Biochemist: The target is a DNA binding HTH domain-containing protein from Acinetobacter: MAQKVATPLIQVDPAVFTRFIQENDGAVRGLLLSQLEDILIQGCMAVYGNNQTRIAEALGVNRGTLRTRMKELGYIGL

The starting antibody Fv, with heavy (HC) and light (LC) chains each numbered sequentially, is: VH: EVQLVESGGGLVQPGGSLRLSCAASGFNLINYFIHWVRKAPGKGLEWVARIFPLLDVARYADSVKGRFTISADTSKNTAYLQMNSLRAEDTAVYYCSRAKPEDITALGYWGQGTLVTVSS VL: DIQMTQSPSSLSASVGDRVTITCRASQDIDDYLAWYQEKPGKAPKLLIYSASTLQSGVPSRFSGSRSGTDFTLTISSLQPEDFATYYCQQYYSVLGTFGQGTKVEIK

In silico complex, binder last:
Amino acid sequence: MAQKVATPLIQVDPAVFTRFIQENDGAVRGLLLSQLEDILIQGCMAVYGNNQTRIAEALGVNRGTLRTRMKELGYIGL
Amino acid sequence: EVQLVESGGGLVQPGGSLRLSCAASGFNLINYFIHWVRKAPGKGLEWVARIFPLLDVARYADSVKGRFTISADTSKNTAYLQMNSLRAEDTAVYYCSRAKPEDITALGYWGQGTLVTVSS
Amino acid sequence: DIQMTQSPSSLSASVGDRVTITCRASQDIDDYLAWYQEKPGKAPKLLIYSASTLQSGVPSRFSGSRSGTDFTLTISSLQPEDFATYYCQQYYSVLGTFGQGTKVEIK
Repeated sequence: MAQKVATPLIQVDPAVFTRFIQENDGAVRGLLLSQLEDILIQGCMAVYGNNQTRIAEALGVNRGTLRTRMKELGYIGL
Repeated sequence: EVQLVESGGGLVQPGGSLRLSCAASGFNLINYFIHWVRKAPGKGLEWVARIFPLLDVARYADSVKGRFTISADTSKNTAYLQMNSLRAEDTAVYYCSRAKPEDITALGYWGQGTLVTVSS
Repeated sequence: DIQMTQSPSSLSASVGDRVTITCRASQDIDDYLAWYQEKPGKAPKLLIYSASTLQSGVPSRFSGSRSGTDFTLTISSLQPEDFATYYCQQYYSVLGTFGQGTKVEIK
């Protein structure tokens, strides 16, 4: 049996994605990465709770980096 | 404007089942942690379950794990608590609650509650 | 699982008294602690979150503080409408456990 090719975790609608690129020229990378980070942080909170050390471990970042991103995204106060 | 309305409570025999509904309005349920919390007669508040509907991630108190299932239908903006193998100690008012935006696990919004009575 | 030990289980006080209710967590929970007020026949109401942050619309006589794993709800001058049961809740873990509650009775 051939080795099973993993399905990509992220899949896009070609028409929607083409429109996103066209409508957000110059900002595509920043907007998309911010959305992904938001989902990753929310997902880690859903799985691990609010233990920032554990969330940082899961994300592969240090706790200081995590706190900065959480503040920027509005999950914790300034 | 943010509202949570529970329904589906009632009288049920031990070993029976009920499905509670939590209809949300004034916000998109997919983006928030939704909780069930219960208060049994003469007892304190007990957290039961939570779901993050966007990712379909659910967690349960040990007292209900394996018997209760929390779910969400984002097209109906409604969360559910399927309660199976009900016991007398499951008798309580069941509240649906939503977390606050700035502290996504503190319970800032609550429904009115729905009464579940498990009795022979 | 994180256990919240709340004390006292009940108290009686006069209008104008300073009332203090405490919760102790079984492990470090950072500031992930909320306080709720429950009145008969009504849903609980969030008073304090993040250990010490007052929820919008809650009277300033309510305050919260933390010392290590010990958390305190203070009512600086008890009012007749403060007759209720108060609960702490940790939300550090996914299991969101509550303390057993403190019933405050007005003399």

Structural biologist: All structures and effects here are computed predictions, judged at the interface rather than measured.

Biochemist: Is LC D30T with LC V94L affinity-enhancing, affinity-reducing or affinity-neutral?

Structural biologist: Predicted to be affinity-reducing, so the starting design remains our reference. LC V94 rests against target Y48, while LC D30 has no stable partner. The longer leucine may fit poorly there, but this variant cannot be placed reliably, and neither change is isolated.

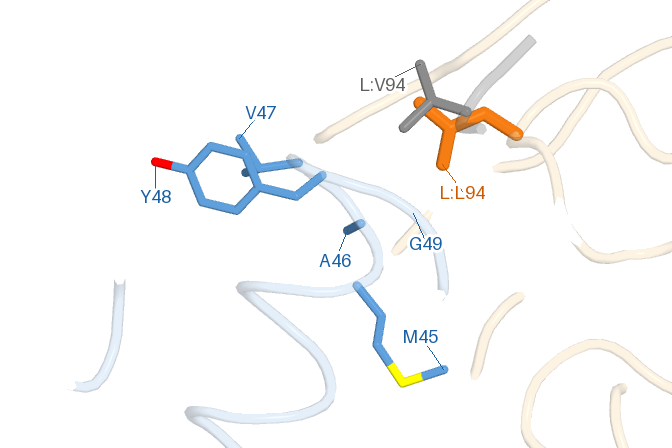
LC V94L near target V47, Y48 and G49, with the old side chain gray, the new one orange and target residues blue. These views use one predicted model apiece and draw its polar contacts as dashes; the discussion ignores those that don't recur across predictions.

Biochemist: Would you rate HC I104A with LC Y32F positive, negative or null for affinity?

Structural biologist: Null, by prediction, so the reference stays. Alanine gives up most of the isoleucine's contact with target M45 and Y75. Phenylalanine loses the hydrogen bond to target Q52 but lies against N50, Q52 and I76, and LC D30 gains a salt bridge to target R67. Gains and losses may cancel.

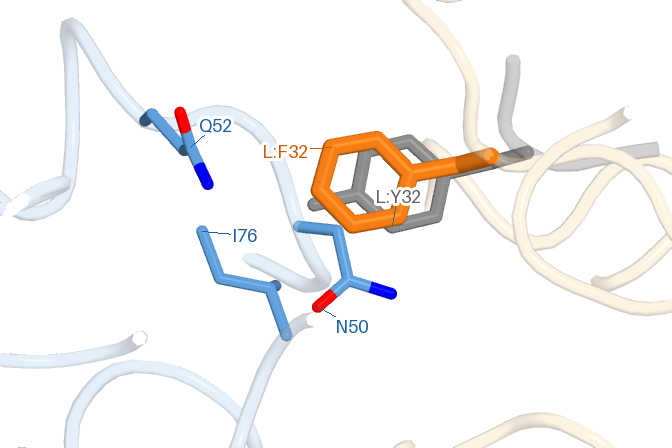
LC Y32F beside target N50, Q52 and I76.

Biochemist: Does HC V57A retain, exceed or fall short of the reference's binding?

Structural biologist: It is predicted to fall short and is dropped. The valine covers target A46 and V47, a hydrophobic patch that alanine is probably too short to reach, though the variant's placement is uncertain.

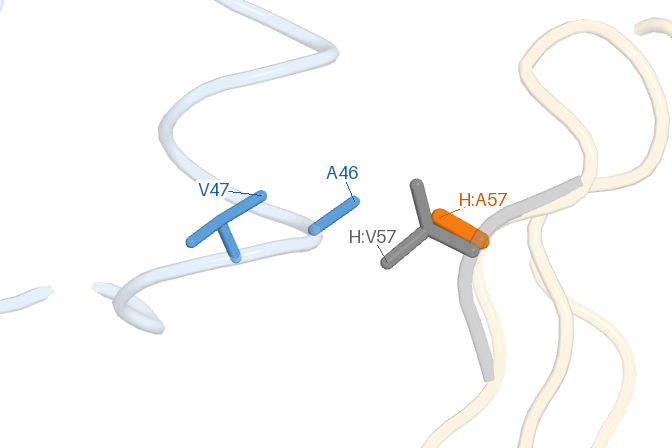
HC V57A, overlaid on the reference pose, with target A46 and V47.

Biochemist: Should HC E102R be avoided?

Structural biologist: No, it boosts predicted binding and becomes the reference. Glutamate only grazes target G74 and Y75. Arginine forms a salt bridge with target D38, hydrogen-bonds to the L73 backbone and lies along L73, G74 and Y75. A long, positive side chain seems well suited to this acidic site.

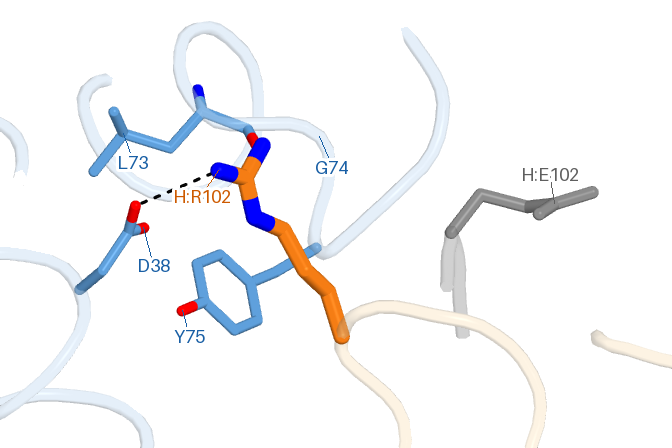
HC E102R with target D38, L73, G74 and Y75, the old binder overlaid on the new pose.

Biochemist: Is binding worse or better with HC F52D, HC L55Y and LC S93G?

Structural biologist: Far worse in the prediction, so none is kept. HC F52 sits against target Q42 and A46, whereas HC L55 and LC S93 make only glancing contact. Trading that ring for a charge is a plausible cause, but no dependable structure emerges and the changes come together.

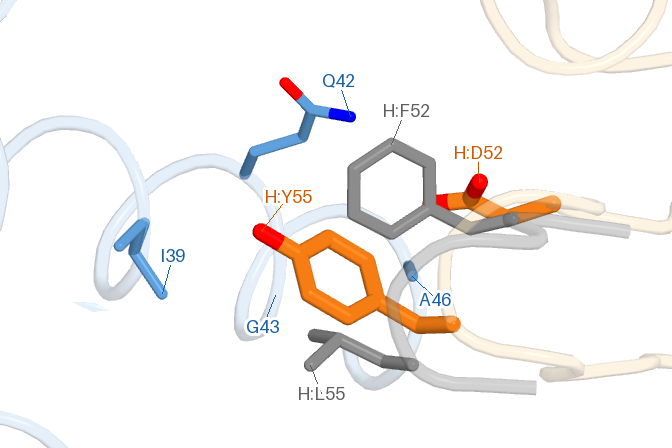
HC L55Y and HC F52D near target I39, Q42, G43 and A46.

Biochemist: How would you categorise HC I104R?

Structural biologist: As affinity-reducing in the model, so isoleucine stays. It contacts target M45 and G49, while arginine shifts to target Y75 and I76, and HC R102 stops nestling against target L73. The long, charged residue may disturb how the loop sits.

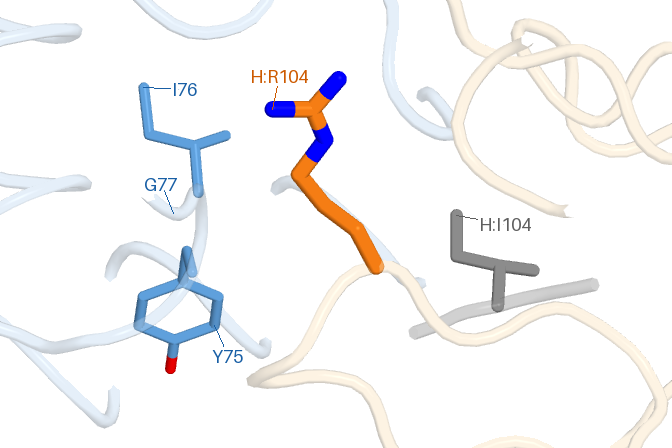
HC I104R with target Y75, I76 and G77, the old binder overlaid on the new pose.

Biochemist: Is HC D103G positive, negative or null for affinity?

Structural biologist: Negative, as computed, and it is discarded. Both residues merely brush the target around M45, but HC I104 loses target G49 and LC V94 loses target Y48. Glycine's flexibility may unsettle the loop.

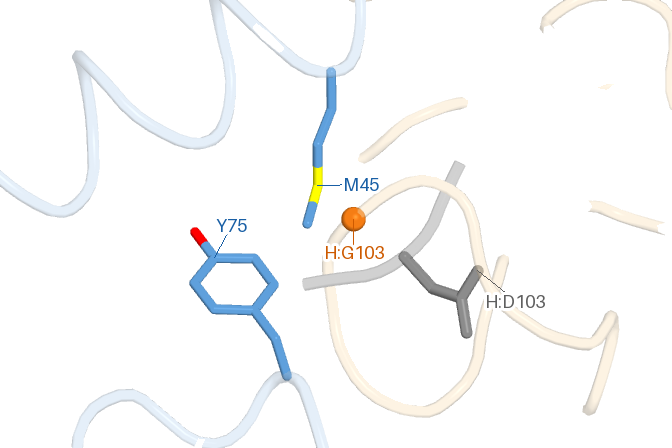
HC D103G near target M45 and Y75.

Biochemist: How does HC L54I with HC R102Q measure up to the reference?

Structural biologist: Its predicted binding falls short, so both are left behind. HC position 54 has no lasting contact either way. Glutamine keeps target G74 and Y75 but loses the D38 salt bridge and the L73 hydrogen bond, suggesting that the positive charge matters.

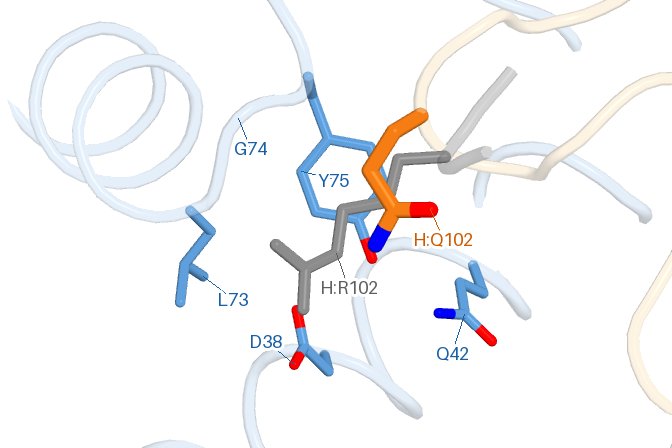
HC R102Q with target D38, L73, G74 and Y75.

Biochemist: Should HC R102K with LC S93D be avoided?

Structural biologist: No, modelled binding improves, and this variant is the new reference. Lysine reproduces arginine's interactions with target D38 and L73 through Y75, while aspartate, like serine, only skims target G49. The contacts don't explain the gain, and neither change can be credited alone.

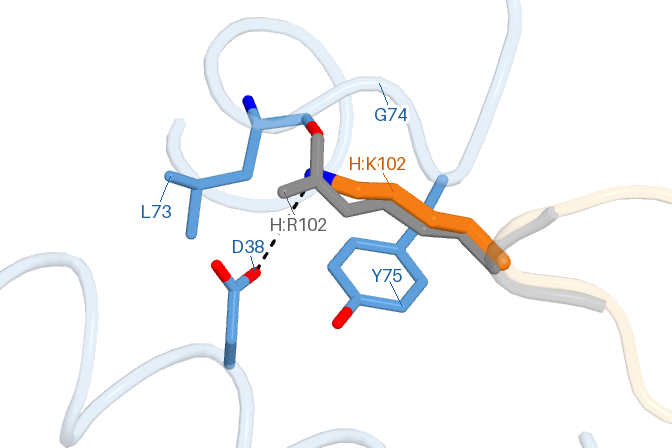
HC R102K beside target D38, L73, G74 and Y75.

Biochemist: Is binding worse or better with HC F33M?

Structural biologist: Neither; it is predicted to be about unchanged, and phenylalanine stays. Methionine still meets target A46, although contacts shift elsewhere, with HC I104 losing target G49. Another hydrophobic side chain appears tolerable here.

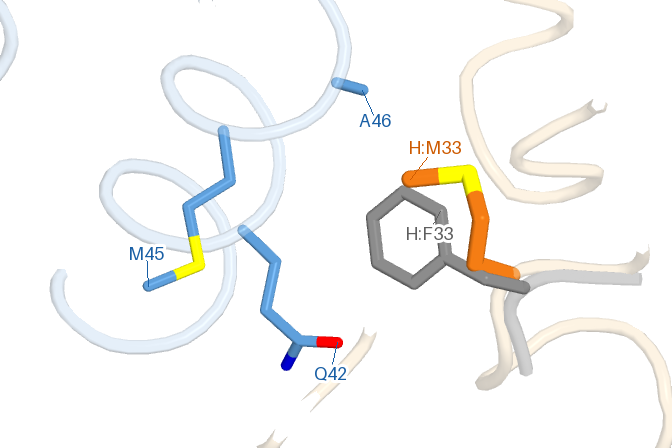
HC F33M near target Q42, M45 and A46.

Biochemist: Which category fits HC K102L, HC D103N and LC Y91K together?

Structural biologist: Strongly affinity-reducing, by prediction, so the reference holds. No trustworthy arrangement emerges, but leucine cannot make lysine's salt bridge to target D38. Replacing LC Y91, whose backbone bonds to target N50, could add to the damage.

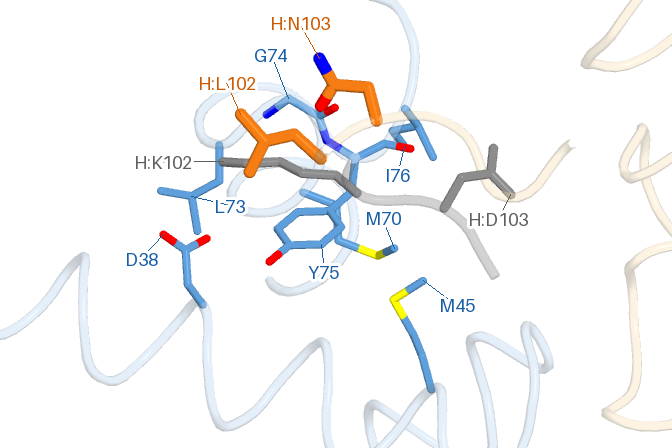
HC K102L and HC D103N, overlaid on the reference pose, near target D38, M45, L73 and Y75.

Biochemist: How do you rate HC F52L, HC K102N and LC Y92R for affinity?

Structural biologist: Very negative in the prediction, and none carries forward. In the reference, HC F52 covers target Q42 and A46, HC K102 pairs with target D38, and LC Y92 hydrogen-bonds to target N50 and N51. With all those sites altered and the variant's position unresolved, the blame can't be divided.

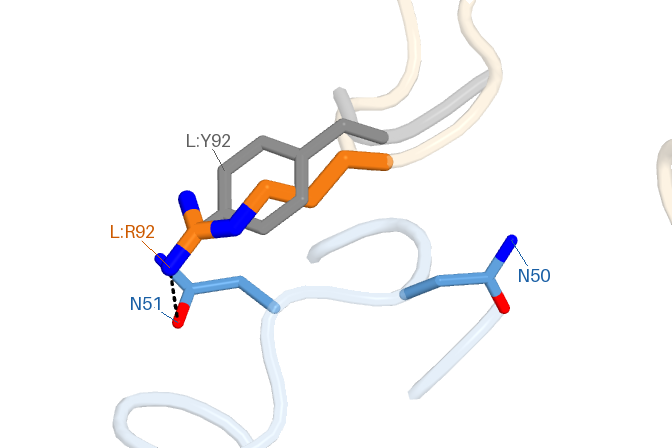
LC Y92R near target N50 and N51.

Biochemist: Does the variant with HC P101N, K102R and D103R retain, exceed or fall short of the reference's binding?

Structural biologist: It is predicted to exceed it and becomes the reference. HC R103 takes over the salt bridge to target D38, the L73 backbone bond and the contacts along L73 through Y75. HC R102 now just grazes target Q42, and HC N101, like the proline, has no stable partner. HC I104 moves from target M45 and G49 to Y75, while hydrogen bonds appear from HC T105 to target N50 and from HC R50 to the target M45 backbone. Supplying the charge from the next position may seat the loop better, though no change is isolated.

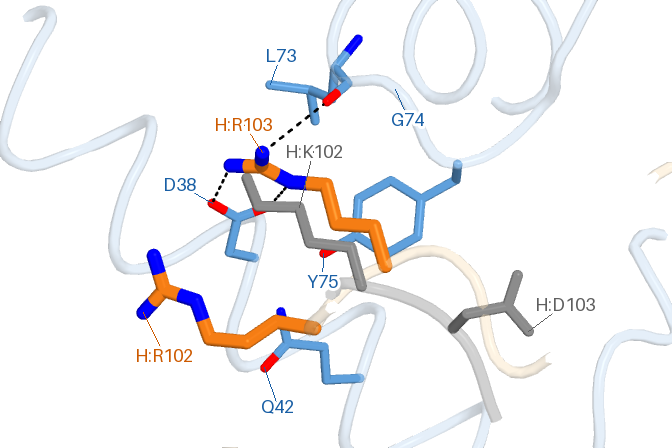
HC D103R and HC K102R with target D38, Q42, L73 and Y75, the old binder overlaid on the new pose.

Biochemist: Should LC Y91S with LC D93P be avoided?

Structural biologist: Yes, predicted binding drops sharply. Proline reaches target M45, but LC position 91 and HC T105 lose their hydrogen bonds to target N50, and LC Y32 loses its bond to target Q52. Removing the ring or stiffening the backbone may distort this polar network.

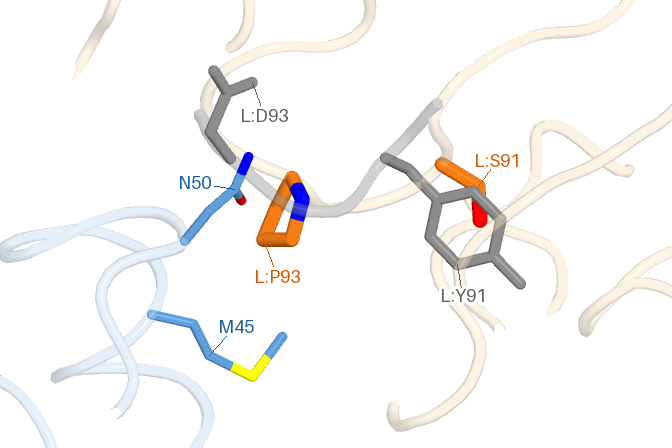
LC D93P and LC Y91S with target M45 and N50, the old binder overlaid on the new pose.

Biochemist: Is binding worse or better with HC T105F, LC Y32F and LC V94P?

Structural biologist: Much worse, as modelled, so the reference stands. The phenylalanines give up hydrogen bonds to target N50 and Q52 and find target M45 and I76, while proline keeps target Y48 and adds G49. Extra nonpolar contact apparently fails to compensate in this combination.

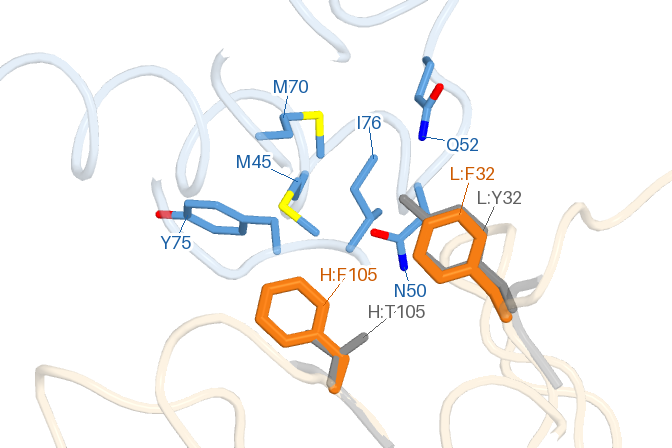
LC Y32F and HC T105F among target M45, N50, Q52 and I76.

Biochemist: How would you categorise HC R102G with LC Y32F?

Structural biologist: As affinity-reducing, by prediction, so neither is adopted. Glycine gains a backbone hydrogen bond to target Q42, while phenylalanine touches target Q52 without bonding to it. That loss or a looser loop could be responsible, though LC Y32F also occurs in the neutral variant with HC I104A.

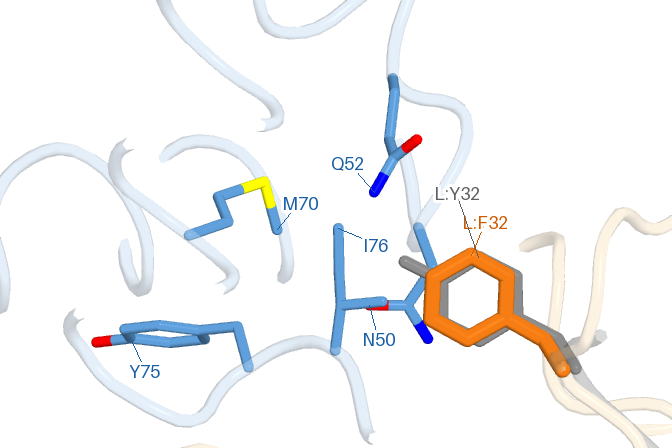
LC Y32F near target N50, Q52 and I76.

Biochemist: Is HC R102K alone positive, negative or null for affinity?

Structural biologist: Most likely null, as computed, and arginine stays. Either residue only brushes target Q42. With HC R103 serving target D38, the choice seems to matter little.

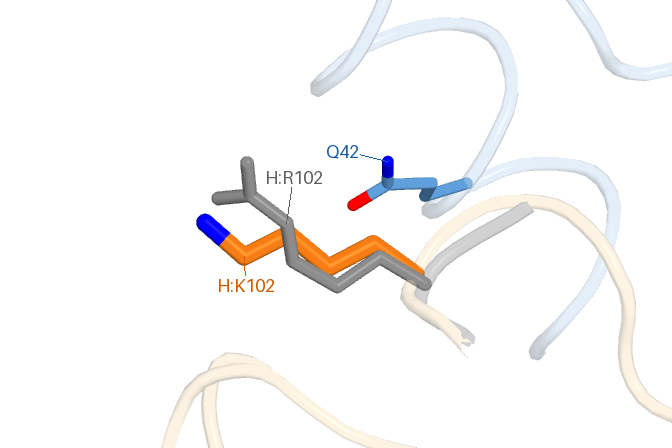
HC R102K beside target Q42.

Biochemist: How does HC F33W with LC Y92F compare with the reference?

Structural biologist: Its predicted binding falls far short. Tryptophan keeps target M45 and A46. LC F92 keeps the backbone bonds to target N50 and N51 but, lacking a hydroxyl, loses the side-chain bond to N51. Although LC D30 gains a salt bridge to target R63, HC V57 loses target V47 and HC I104 loses target Y75. The larger ring or the missing hydroxyl could be at fault.

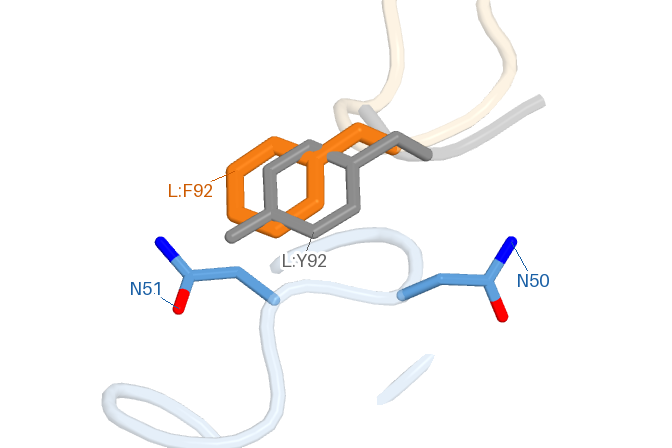
LC Y92F beside target N50 and N51.

Biochemist: Which design is best overall?

Structural biologist: The one carrying HC P101N, E102R and D103R with LC S93D. It is predicted to bind far better than the start, with moderate confidence in its interface: VH: EVQLVESGGGLVQPGGSLRLSCAASGFNLINYFIHWVRKAPGKGLEWVARIFPLLDVARYADSVKGRFTISADTSKNTAYLQMNSLRAEDTAVYYCSRAKNRRITALGYWGQGTLVTVSS VL: DIQMTQSPSSLSASVGDRVTITCRASQDIDDYLAWYQEKPGKAPKLLIYSASTLQSGVPSRFSGSRSGTDFTLTISSLQPEDFATYYCQQYYDVLGTFGQGTKVEIK

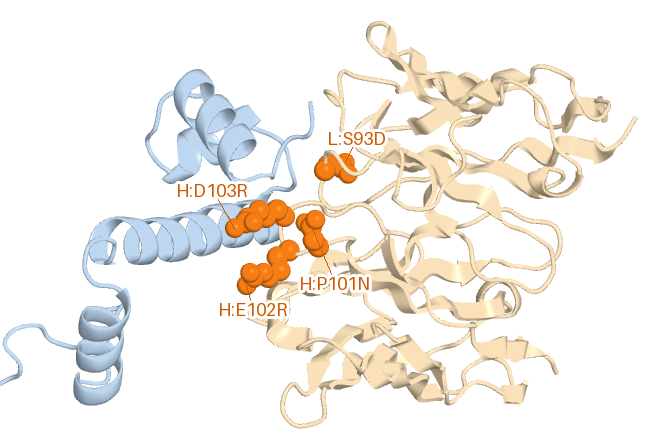
The whole final complex, with the target pale blue, the binder pale orange and side chains that differ from the start as orange spheres.

Biochemist: What does this target want from a binder?

Structural biologist: The predictions favor a long, positive side chain reaching target D38 and the L73 backbone, either arginine or lysine at HC 102 or, in the best design, arginine at HC 103. They favor hydrophobic cover around target A46 from HC F33, F52 and V57, with HC R50 and R59 bonding to the nearby backbone, HC I104 against target Y75 and LC V94 against target Y48. Target N50 through Q52 takes hydrogen bonds from HC T105 and LC Y32, Y91 and Y92.

They disfavor alanine at HC 57, arginine at HC 104 and glycine at HC 103. Combined changes also argue, less directly, against leaving target D38 without a positive partner, replacing HC F52, or disturbing the hydrogen bonds around target N50.